The target is a transcriptional regulator of the HxlR family from Bacteria, and the sequence shown may be one domain of it.

Target sequence: MAHDESPHDGWHCPAERTLEFLSGKWRPMVIYWLMDGPLRFNALQRRLGGVTHRTLSKTLKEMESDGLLSRRDYGEIPPRVDYSLTEKGRSLRPVLEAMAAWAEAGR

Starting binder, a four-helix minibinder: SKELEEKLVRALMKYAGMSESEARELVESAKREYGDFDSEEALRRAFGFIAVMAWAHNMGISEEEAAEFLREMRRRLR

Structure prediction before any mutation:
Amino acid sequence: MAHDESPHDGWHCPAERTLEFLSGKWRPMVIYWLMDGPLRFNALQRRLGGVTHRTLSKTLKEMESDGLLSRRDYGEIPPRVDYSLTEKGRSLRPVLEAMAAWAEAGR
Amino acid sequence: SKELEEKLVRALMKYAGMSESEARELVESAKREYGDFDSEEALRRAFGFIAVMAWAHNMGISEEEAAEFLREMRRRLR
């Protein structure tokens, strides 16, 4: 409670985390598309456009390792695997909202 | 504050691959547009701007291309 009153100490989307979020070219777009719920790999790839399978696979593995998304295997035949945001991944929503707000206001 | 400005410059260099001069110019542009980062509202607006410019730099696209993508994405996410 006491430290939440400090403007600089109370900013819990710190500059470093915000810019770390942008460290790959595809991370913001993956997070954007997963905000509405889980998607399968091919659905993500189609929405991103122009991303190779290898690059998307690497991006998703890195994001999973960083705790931003989770992978759920339903154990079906044919295989069904969904990717969804974790609570940590969803916590980046204010950053995406700030980016979108800038885009709408600036033009 | 100057501490926050230096953190932003270094984070832009590390995560967006900007040169020091590019990163400092972006932070100065944000200060001119939104103020000296001395209110929470100014910080939020400046971070939105900085985040978009860093992402556009990483994507190799123009500011306007990035903005148009973000407008379309927001319409879909609602």
């Amino acid at each position: 409670m006491a430290h939440d009153e400090s403007p600089h100490d109370g900013w819990h989307c710190p500059a470093e985390r915000t810019l770390e979020f942008l460290s790959g070219k595809w991370r913001p777009m993956v997070i954007y598309w997963l905000m509405d719920g889980p998607l399968r790999f091919n659905a993500l790839q189609r929405r991103l456009g122009g991303v190779t399978h290898r690059t998307l696979s690497k991006t998703l593995k890195e994001m999973e390792s960083d705790g931003l998304l989770s992978r759920r295997d339903y154990g079906e035949i044919p295989p069904r695997v969904d990717y969804s945001l974790t609570e940590k991944g969803r916590s980046l929503r204010p950053v995406l909202e700030a980016m979108a707000a800038w885009a709408e206001a600036g033009r | 504050s100057k501490e926050l400005e230096e953190k932003l410059v270094r984070a832009l260099m590390k995560y967006a691959g900007m040169s020091e001069s590019e990163a400092r110019e972006l932070v100065e542009s944000a200060k001119r547009e939104y103020g000296d980062f001395d209110s929470e509202e100014a910080l939020r607006r400046a971070f939105g701007f900085i985040a978009v410019m860093a992402w556009a730099h990483n994507m190799g696209i123009s500011e306007e291309e990035a903005a148009e993508f973000l407008r379309e994405m927001r319409r879909r996410l609602r």

Every structure here, and every shift in binding, was computed; none has been checked by measurement.

The first step makes two substitutions in the starting design, our first parent sequence: S1→Q in the N-terminal loop and Y34→R in helix 2. Together they are predicted to impair binding, so neither is kept. The binder's Y34 hydrogen-bonds to the target's W102, while S1 has no lasting contact. With both changes, the model no longer places either residue confidently. Arginine is longer than tyrosine and charged, which may suit the surroundings of W102 poorly, though the pair was tested only together.

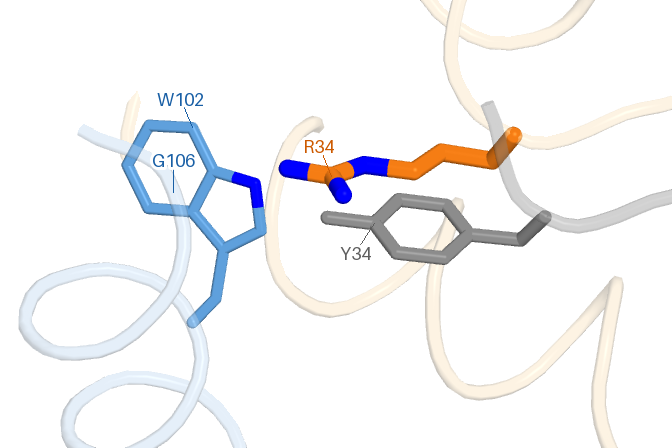
Y34→R in close-up, old side chain gray and new one orange, with target residues W102 and G106 in blue. The close-ups each come from a single predicted structure, whose polar contacts are dashed; the text goes by what most predictions agree on, which may be fewer bonds.

Next come V52→Q in helix 3 and E64→N in helix 4. The pair is predicted to impair binding, and the parent sequence stands. V52 packs against M99 and W102 of the target; Q52 keeps W102 but trades M99 for A103. Residue 64 has no lasting contact either way. Elsewhere, R74 loses its salt bridge with the target's E97. A likely reason is that a polar side chain at 52 is a poorer partner for greasy M99.

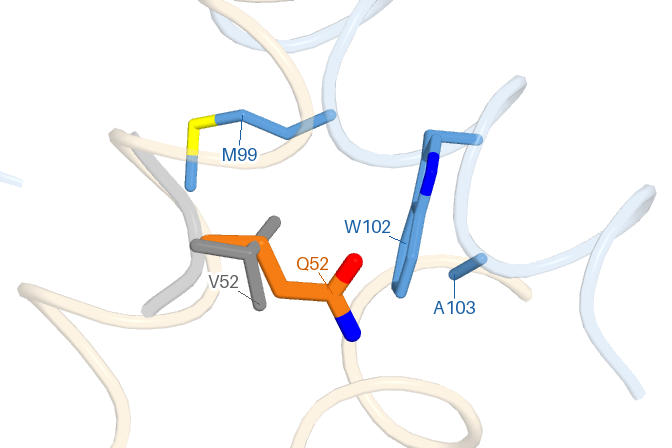
V52→Q in close-up, with target residues M99, W102 and A103.

Step three pairs Y34→S in helix 2 with R76→V in helix 4. Predicted binding is about the same, and the parent sequence is retained. S34 loses the hydrogen bond to W102, and residue 76 moves from packing on the target's W33 to packing on its Y32. The R74 salt bridge with E97 goes too, but L77 gains contacts with R93 and L96, which may offset the losses. The Y34 hydrogen bond therefore doesn't look essential.

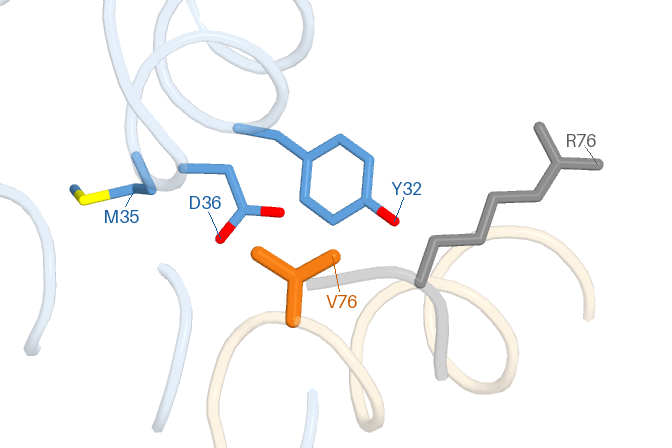
R76→V in close-up, the old binder laid onto the new pose, with target residues Y32, M35 and D36.

Step four is a single substitution in helix 3, F49→M. It is predicted to improve binding, and it joins the parent sequence. Both side chains pack on the target's W102, so the contact survives the swap. M49 is flexible and still hydrophobic, and may fit that broad ring more easily. F47 also picks up L19, while E63 lets go of W102.

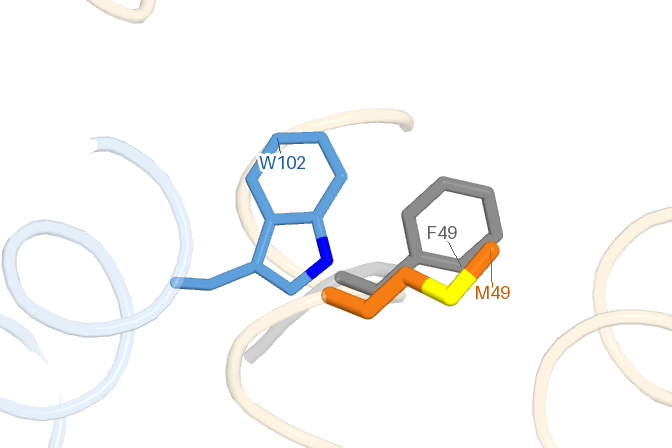
F49→M in close-up, with target residue W102.

Now two helix 3 positions change at once: L43→F and F47→S. The combination is predicted to impair binding and is dropped. F47 sits among A15, T18, L19 and V95 of the target; S47 touches only A15. F43, where leucine had no steady contact, reaches C13 and P14. The small, polar serine probably gives up more hydrophobic packing than F43 supplies, but the two effects can't be separated here.

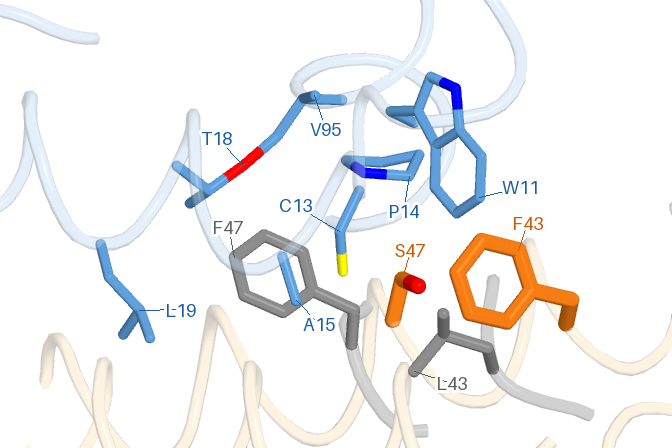
F47→S and L43→F in close-up, with target residues W11, C13, P14, A15, T18, L19 and V95.

The following step tries V52→W in helix 3 with R76→I in helix 4. This pair is predicted to impair binding severely, and the parent sequence is unchanged. V52 had M99 and W102 as neighbors, and R76 had W33; afterwards neither new residue is placed with confidence. Tryptophan is far bulkier than valine, so crowding at 52 is a reasonable suspicion. R76→I can't be cleared outright, although the similar valine did little harm in step three.

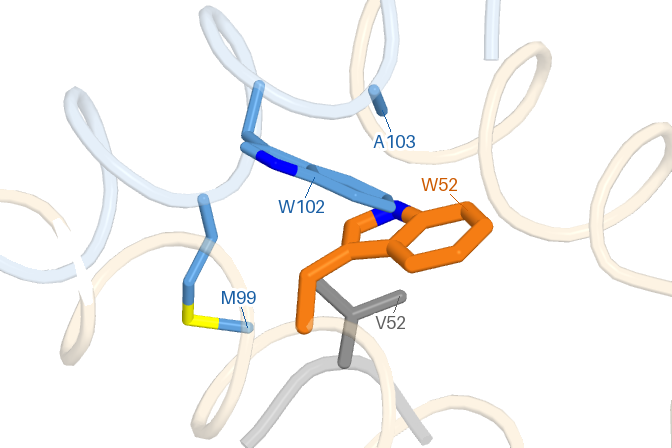
V52→W in close-up, with target residues M99, W102 and A103.

In helix 1, Y15→F removes just a hydroxyl group. Predicted binding barely moves, and the substitution isn't adopted. Y15 packs on L19, E20 and S23 of the target; F15 keeps the first two and loses S23. The aromatic ring seems to do most of the work, with the hydroxyl adding little.

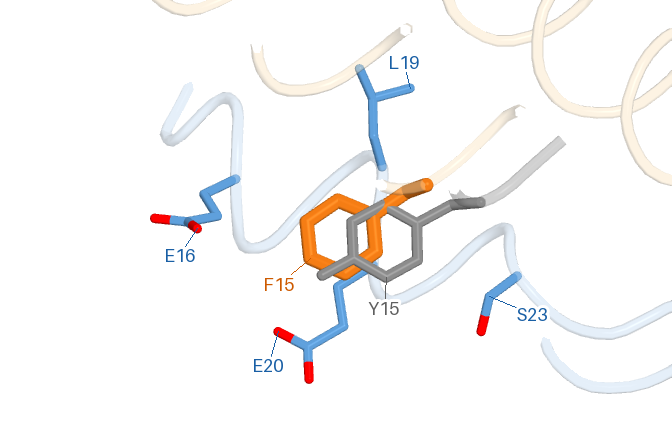
Y15→F in close-up, with target residues E16, L19, E20 and S23.

The same position then receives Y15→H, again on its own. This too comes out roughly level with the parent sequence, which is kept. H15 packs on L19 and E20 but not S23, just as phenylalanine did, and F47 loses its touch on V95. Histidine is a smaller, more polar ring, so the position appears to tolerate different aromatic side chains.

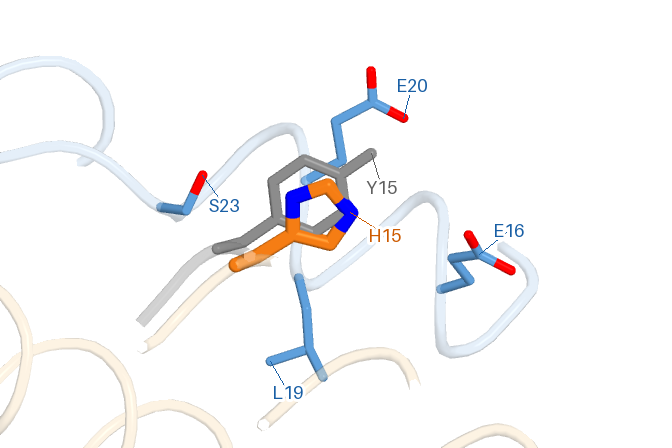
Y15→H in close-up, with target residues E16, L19, E20 and S23.

Staying in helix 1, the next step combines L8→F and L12→E. Binding is predicted to be impaired, and both are discarded. L8 had only slight contact with A15 and L19, and F8 packs more firmly on A15. L12, however, packs on L19, and E12 hardly meets it. A charged glutamate is a poor match for a leucine, which may be why the pair fails.

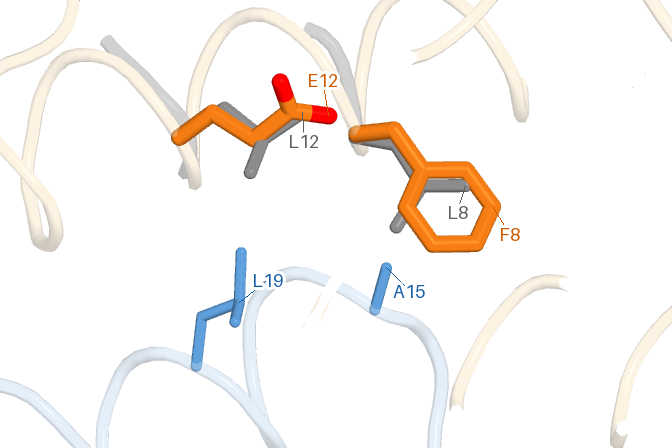
L8→F and L12→E in close-up, with target residues A15 and L19.

A51→L enlarges a small side chain in helix 3. On its own, it is predicted to impair binding, so alanine stays. A51 packs on M99, whereas L51 reaches T18, L19, L22 and M99. More contacts, yet a worse result: F47 loses V95 and M53 loses W102, so the extra bulk may be disturbing neighbors that already fit.

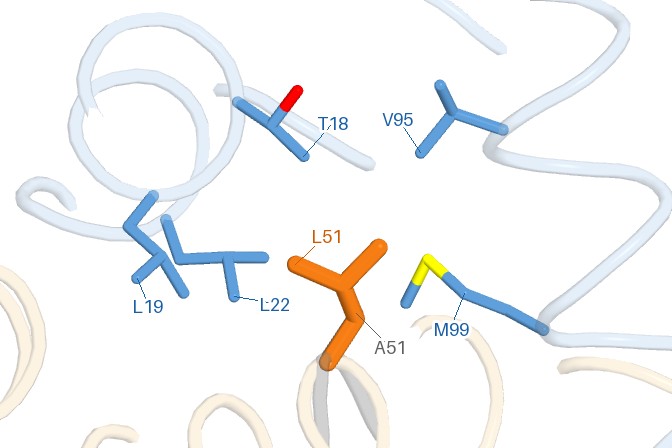
A51→L in close-up, with target residues T18, L19, L22, V95 and M99.

Two methionines are replaced next, M49→Y in helix 3 and M73→I in helix 4. The pair is predicted to impair binding, leaving the parent sequence in place. Y49 still packs on W102 and I73 still packs on Y32, so the direct contacts hardly explain the drop. F47 does lose L19. The rigid ring and the branched chain are both less flexible than methionine, which might matter, but neither was tested alone.

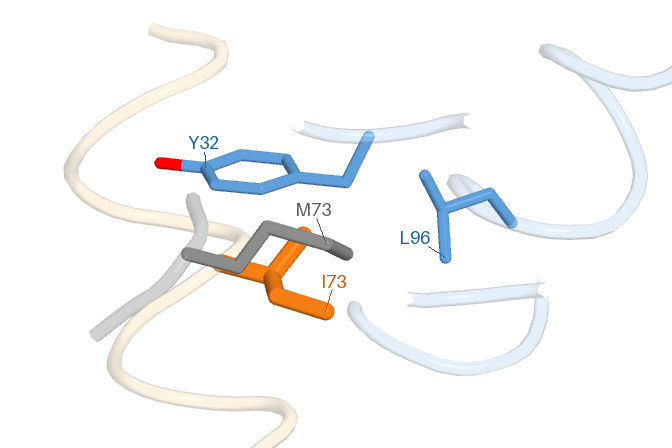
M73→I in close-up, with target residues Y32 and L96.

A67→M in helix 4 is another small-to-large substitution, made singly. It is predicted to impair binding and goes no further. A67 packs on A103; M67 does that and adds W102, while F47 loses L19. As with A51, a new contact comes with a poorer prediction, which hints that space is tight here.

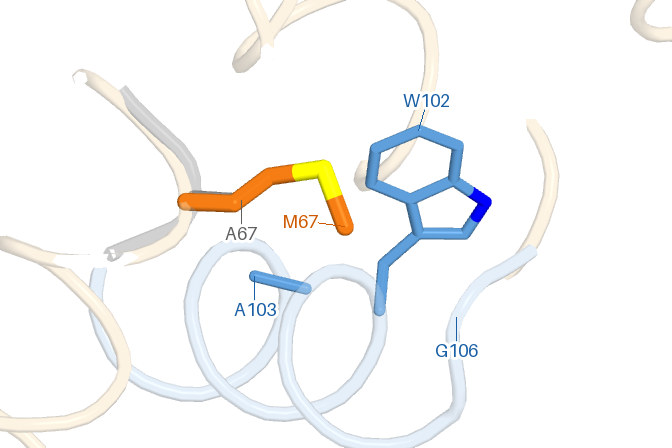
A67→M in close-up, with target residues W102, A103 and G106.

Then L43→F returns in helix 3, this time with R74→G in helix 4. Together they are predicted to improve binding by a large margin, and both enter the parent sequence. F43 now packs on A15, where L43 had no steady contact. R74 had packed on A100 and E104 and formed a salt bridge with E104; G74 scarcely meets either. Y34 gains a hydrogen bond to R107, E40 reaches P7, and L77 reaches L96. The added aromatic surface may help, but the contacts don't show why giving up a salt bridge should be so well tolerated, and the credit can't be divided.

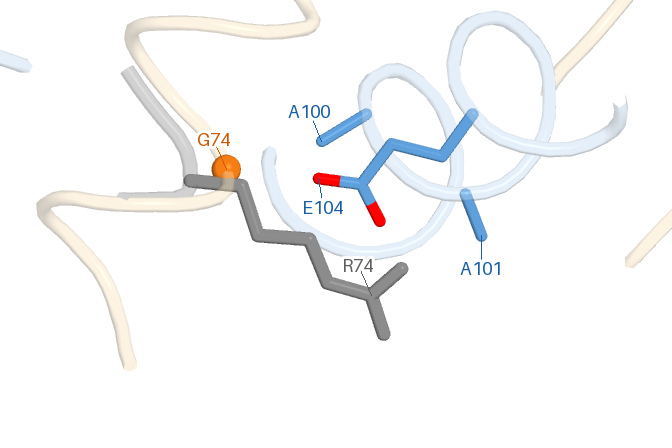
R74→G in close-up, with target residues A100, A101 and E104.

K7→L, near the start of helix 1, is tested alone. It is predicted to impair binding, so the lysine remains. K7 packs on the target's E16, and L7 makes only faint contact there. Leucine can't offer the positive charge that suits a glutamate. Contacts from E33 and Y34 to R107 disappear as well.

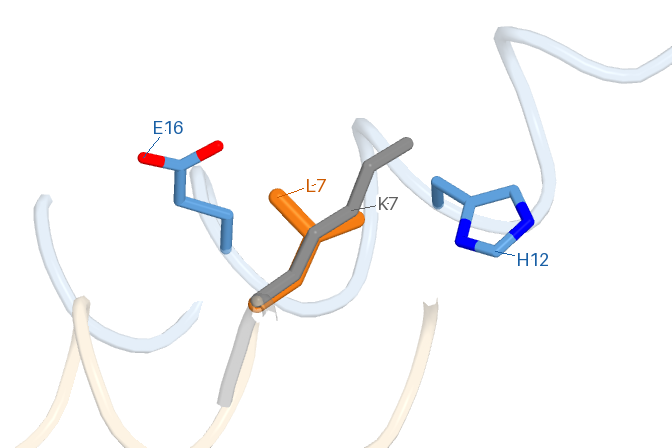
K7→L in close-up, with target residues H12 and E16.

At the end of helix 3, N58→S and M59→L go in together. Binding is predicted to be impaired, and the parent sequence holds. N58 packs on G24, a contact that nearly vanishes with the shorter serine; L59 still packs on K25, as M59 did. Further away, E40 loses P7 and M53 loses W102. The weakened G24 contact is one plausible cause.

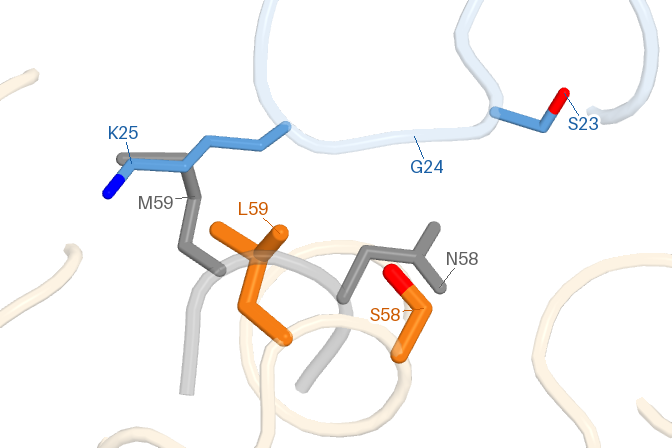
M59→L and N58→S in close-up, with target residues S23, G24 and K25.

Another pair follows: F37→H in a loop and R44→W in helix 3. It is predicted to impair binding and is not carried forward. F37's slight contact with H8 disappears. R44 packs on W11, but W44 turns up against V95 instead, and F47 also loses W11. Tryptophan's bulk may be displacing contacts that arginine allowed.

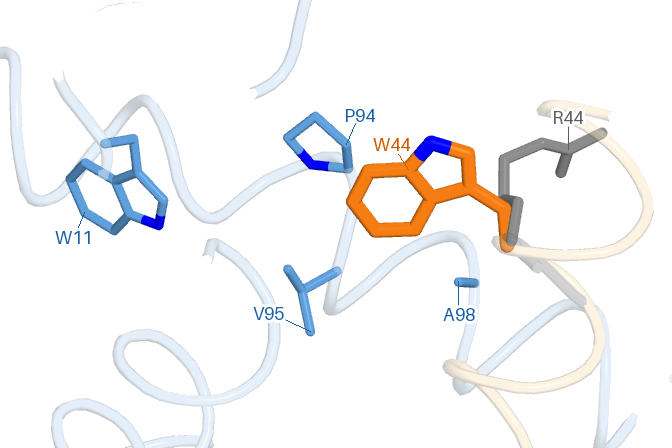
R44→W in close-up, with target residues W11, P94, V95 and A98.

Now E33→R in helix 2 is joined by V52→A in helix 3. The two are predicted to improve binding, and both become part of the parent sequence. E33 formed a salt bridge with the target's R107; R33 packs on R107 and its side chain hydrogen-bonds to the backbone of G106. Like charges make the gain surprising, though that new bond may compensate. A52 keeps both M99 and W102 despite being smaller, and A67 and L70 now reach W102. Which substitution matters more is unresolved.

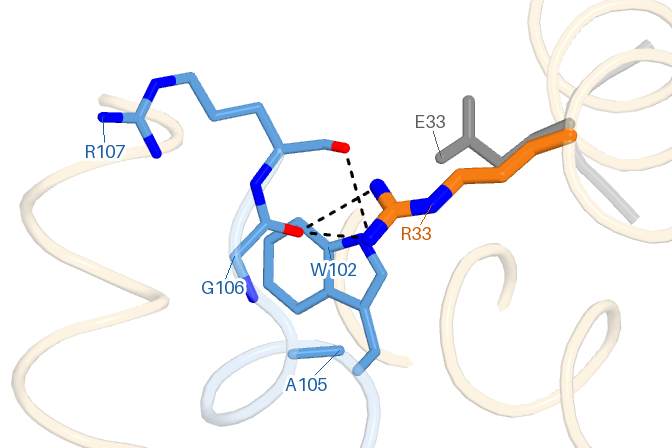
E33→R in close-up, with target residues W102, A105, G106 and R107.

S29→E in helix 2 and D38→E in a loop are introduced together. Predicted binding is essentially unchanged, and neither is taken up. Neither position has a steady target contact before or after, which fits the flat result. The one gain is F43 packing on W11.

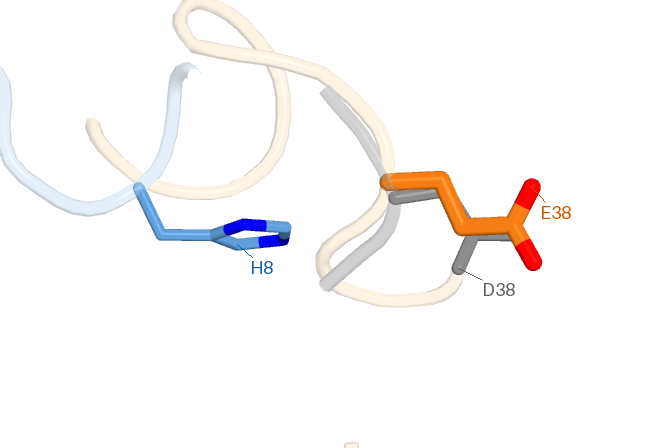
D38→E in close-up, with target residue H8.

The next step brings F47→W in helix 3 and A67→R in helix 4. It is predicted to impair binding, and the parent sequence is left alone. W47 keeps A15, T18 and L19 but loses V95. R67 still packs on W102 and A103, and its side chain adds hydrogen bonds to their backbones. Those bonds don't rescue the design; oversized side chains at either position could be the problem.

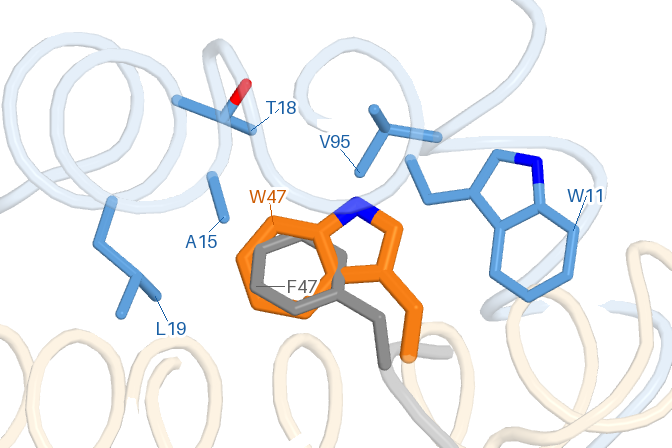
F47→W in close-up, with target residues W11, A15, T18, L19 and V95.

The overall best is therefore the parent sequence set by E33→R and V52→A, which also carries F49→M, L43→F and R74→G. It is predicted to bind far better than the starting design.

Best design: SKELEEKLVRALMKYAGMSESEARELVESAKRRYGDFDSEEAFRRAFGMIAAMAWAHNMGISEEEAAEFLREMGRRLR

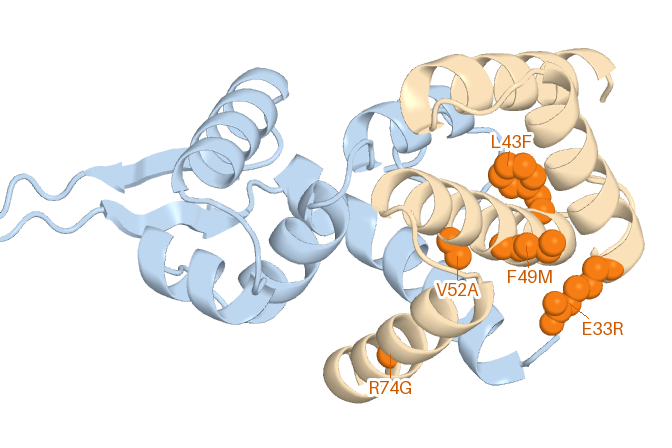
The whole final complex, target pale blue and binder pale orange, with side chains that differ from the start as orange spheres.

So what does this target want? The predictions favor a mostly hydrophobic binder face with carefully limited bulk. In helix 1, keep L12 greasy against L19, an aromatic ring at 15 over L19 and E20, and a positive charge at 7 for E16. In helix 3, phenylalanine at 47 fills the pocket of A15, T18, L19 and V95; serine and tryptophan both did worse, though each arrived with a partner. Methionine at 49 suits W102. Small side chains look best at 51 and 67, where larger ones failed alone, and probably at 52, where alanine appeared in a winning pair while glutamine and tryptophan appeared in losing ones. In helix 4, L70, M73 and L77 supply hydrophobic contacts to M99, W102, Y32 and L96.

Polar groups help selectively: R33 and R71 hydrogen-bond to the backbones of G106 and A103, yet the Y34 bond to W102 and the R74 salt bridge both proved dispensable in the pairs that removed them. Avoid charge against L19, extra bulk beside M99 and A103, and the assumption that more contacts mean tighter predicted binding.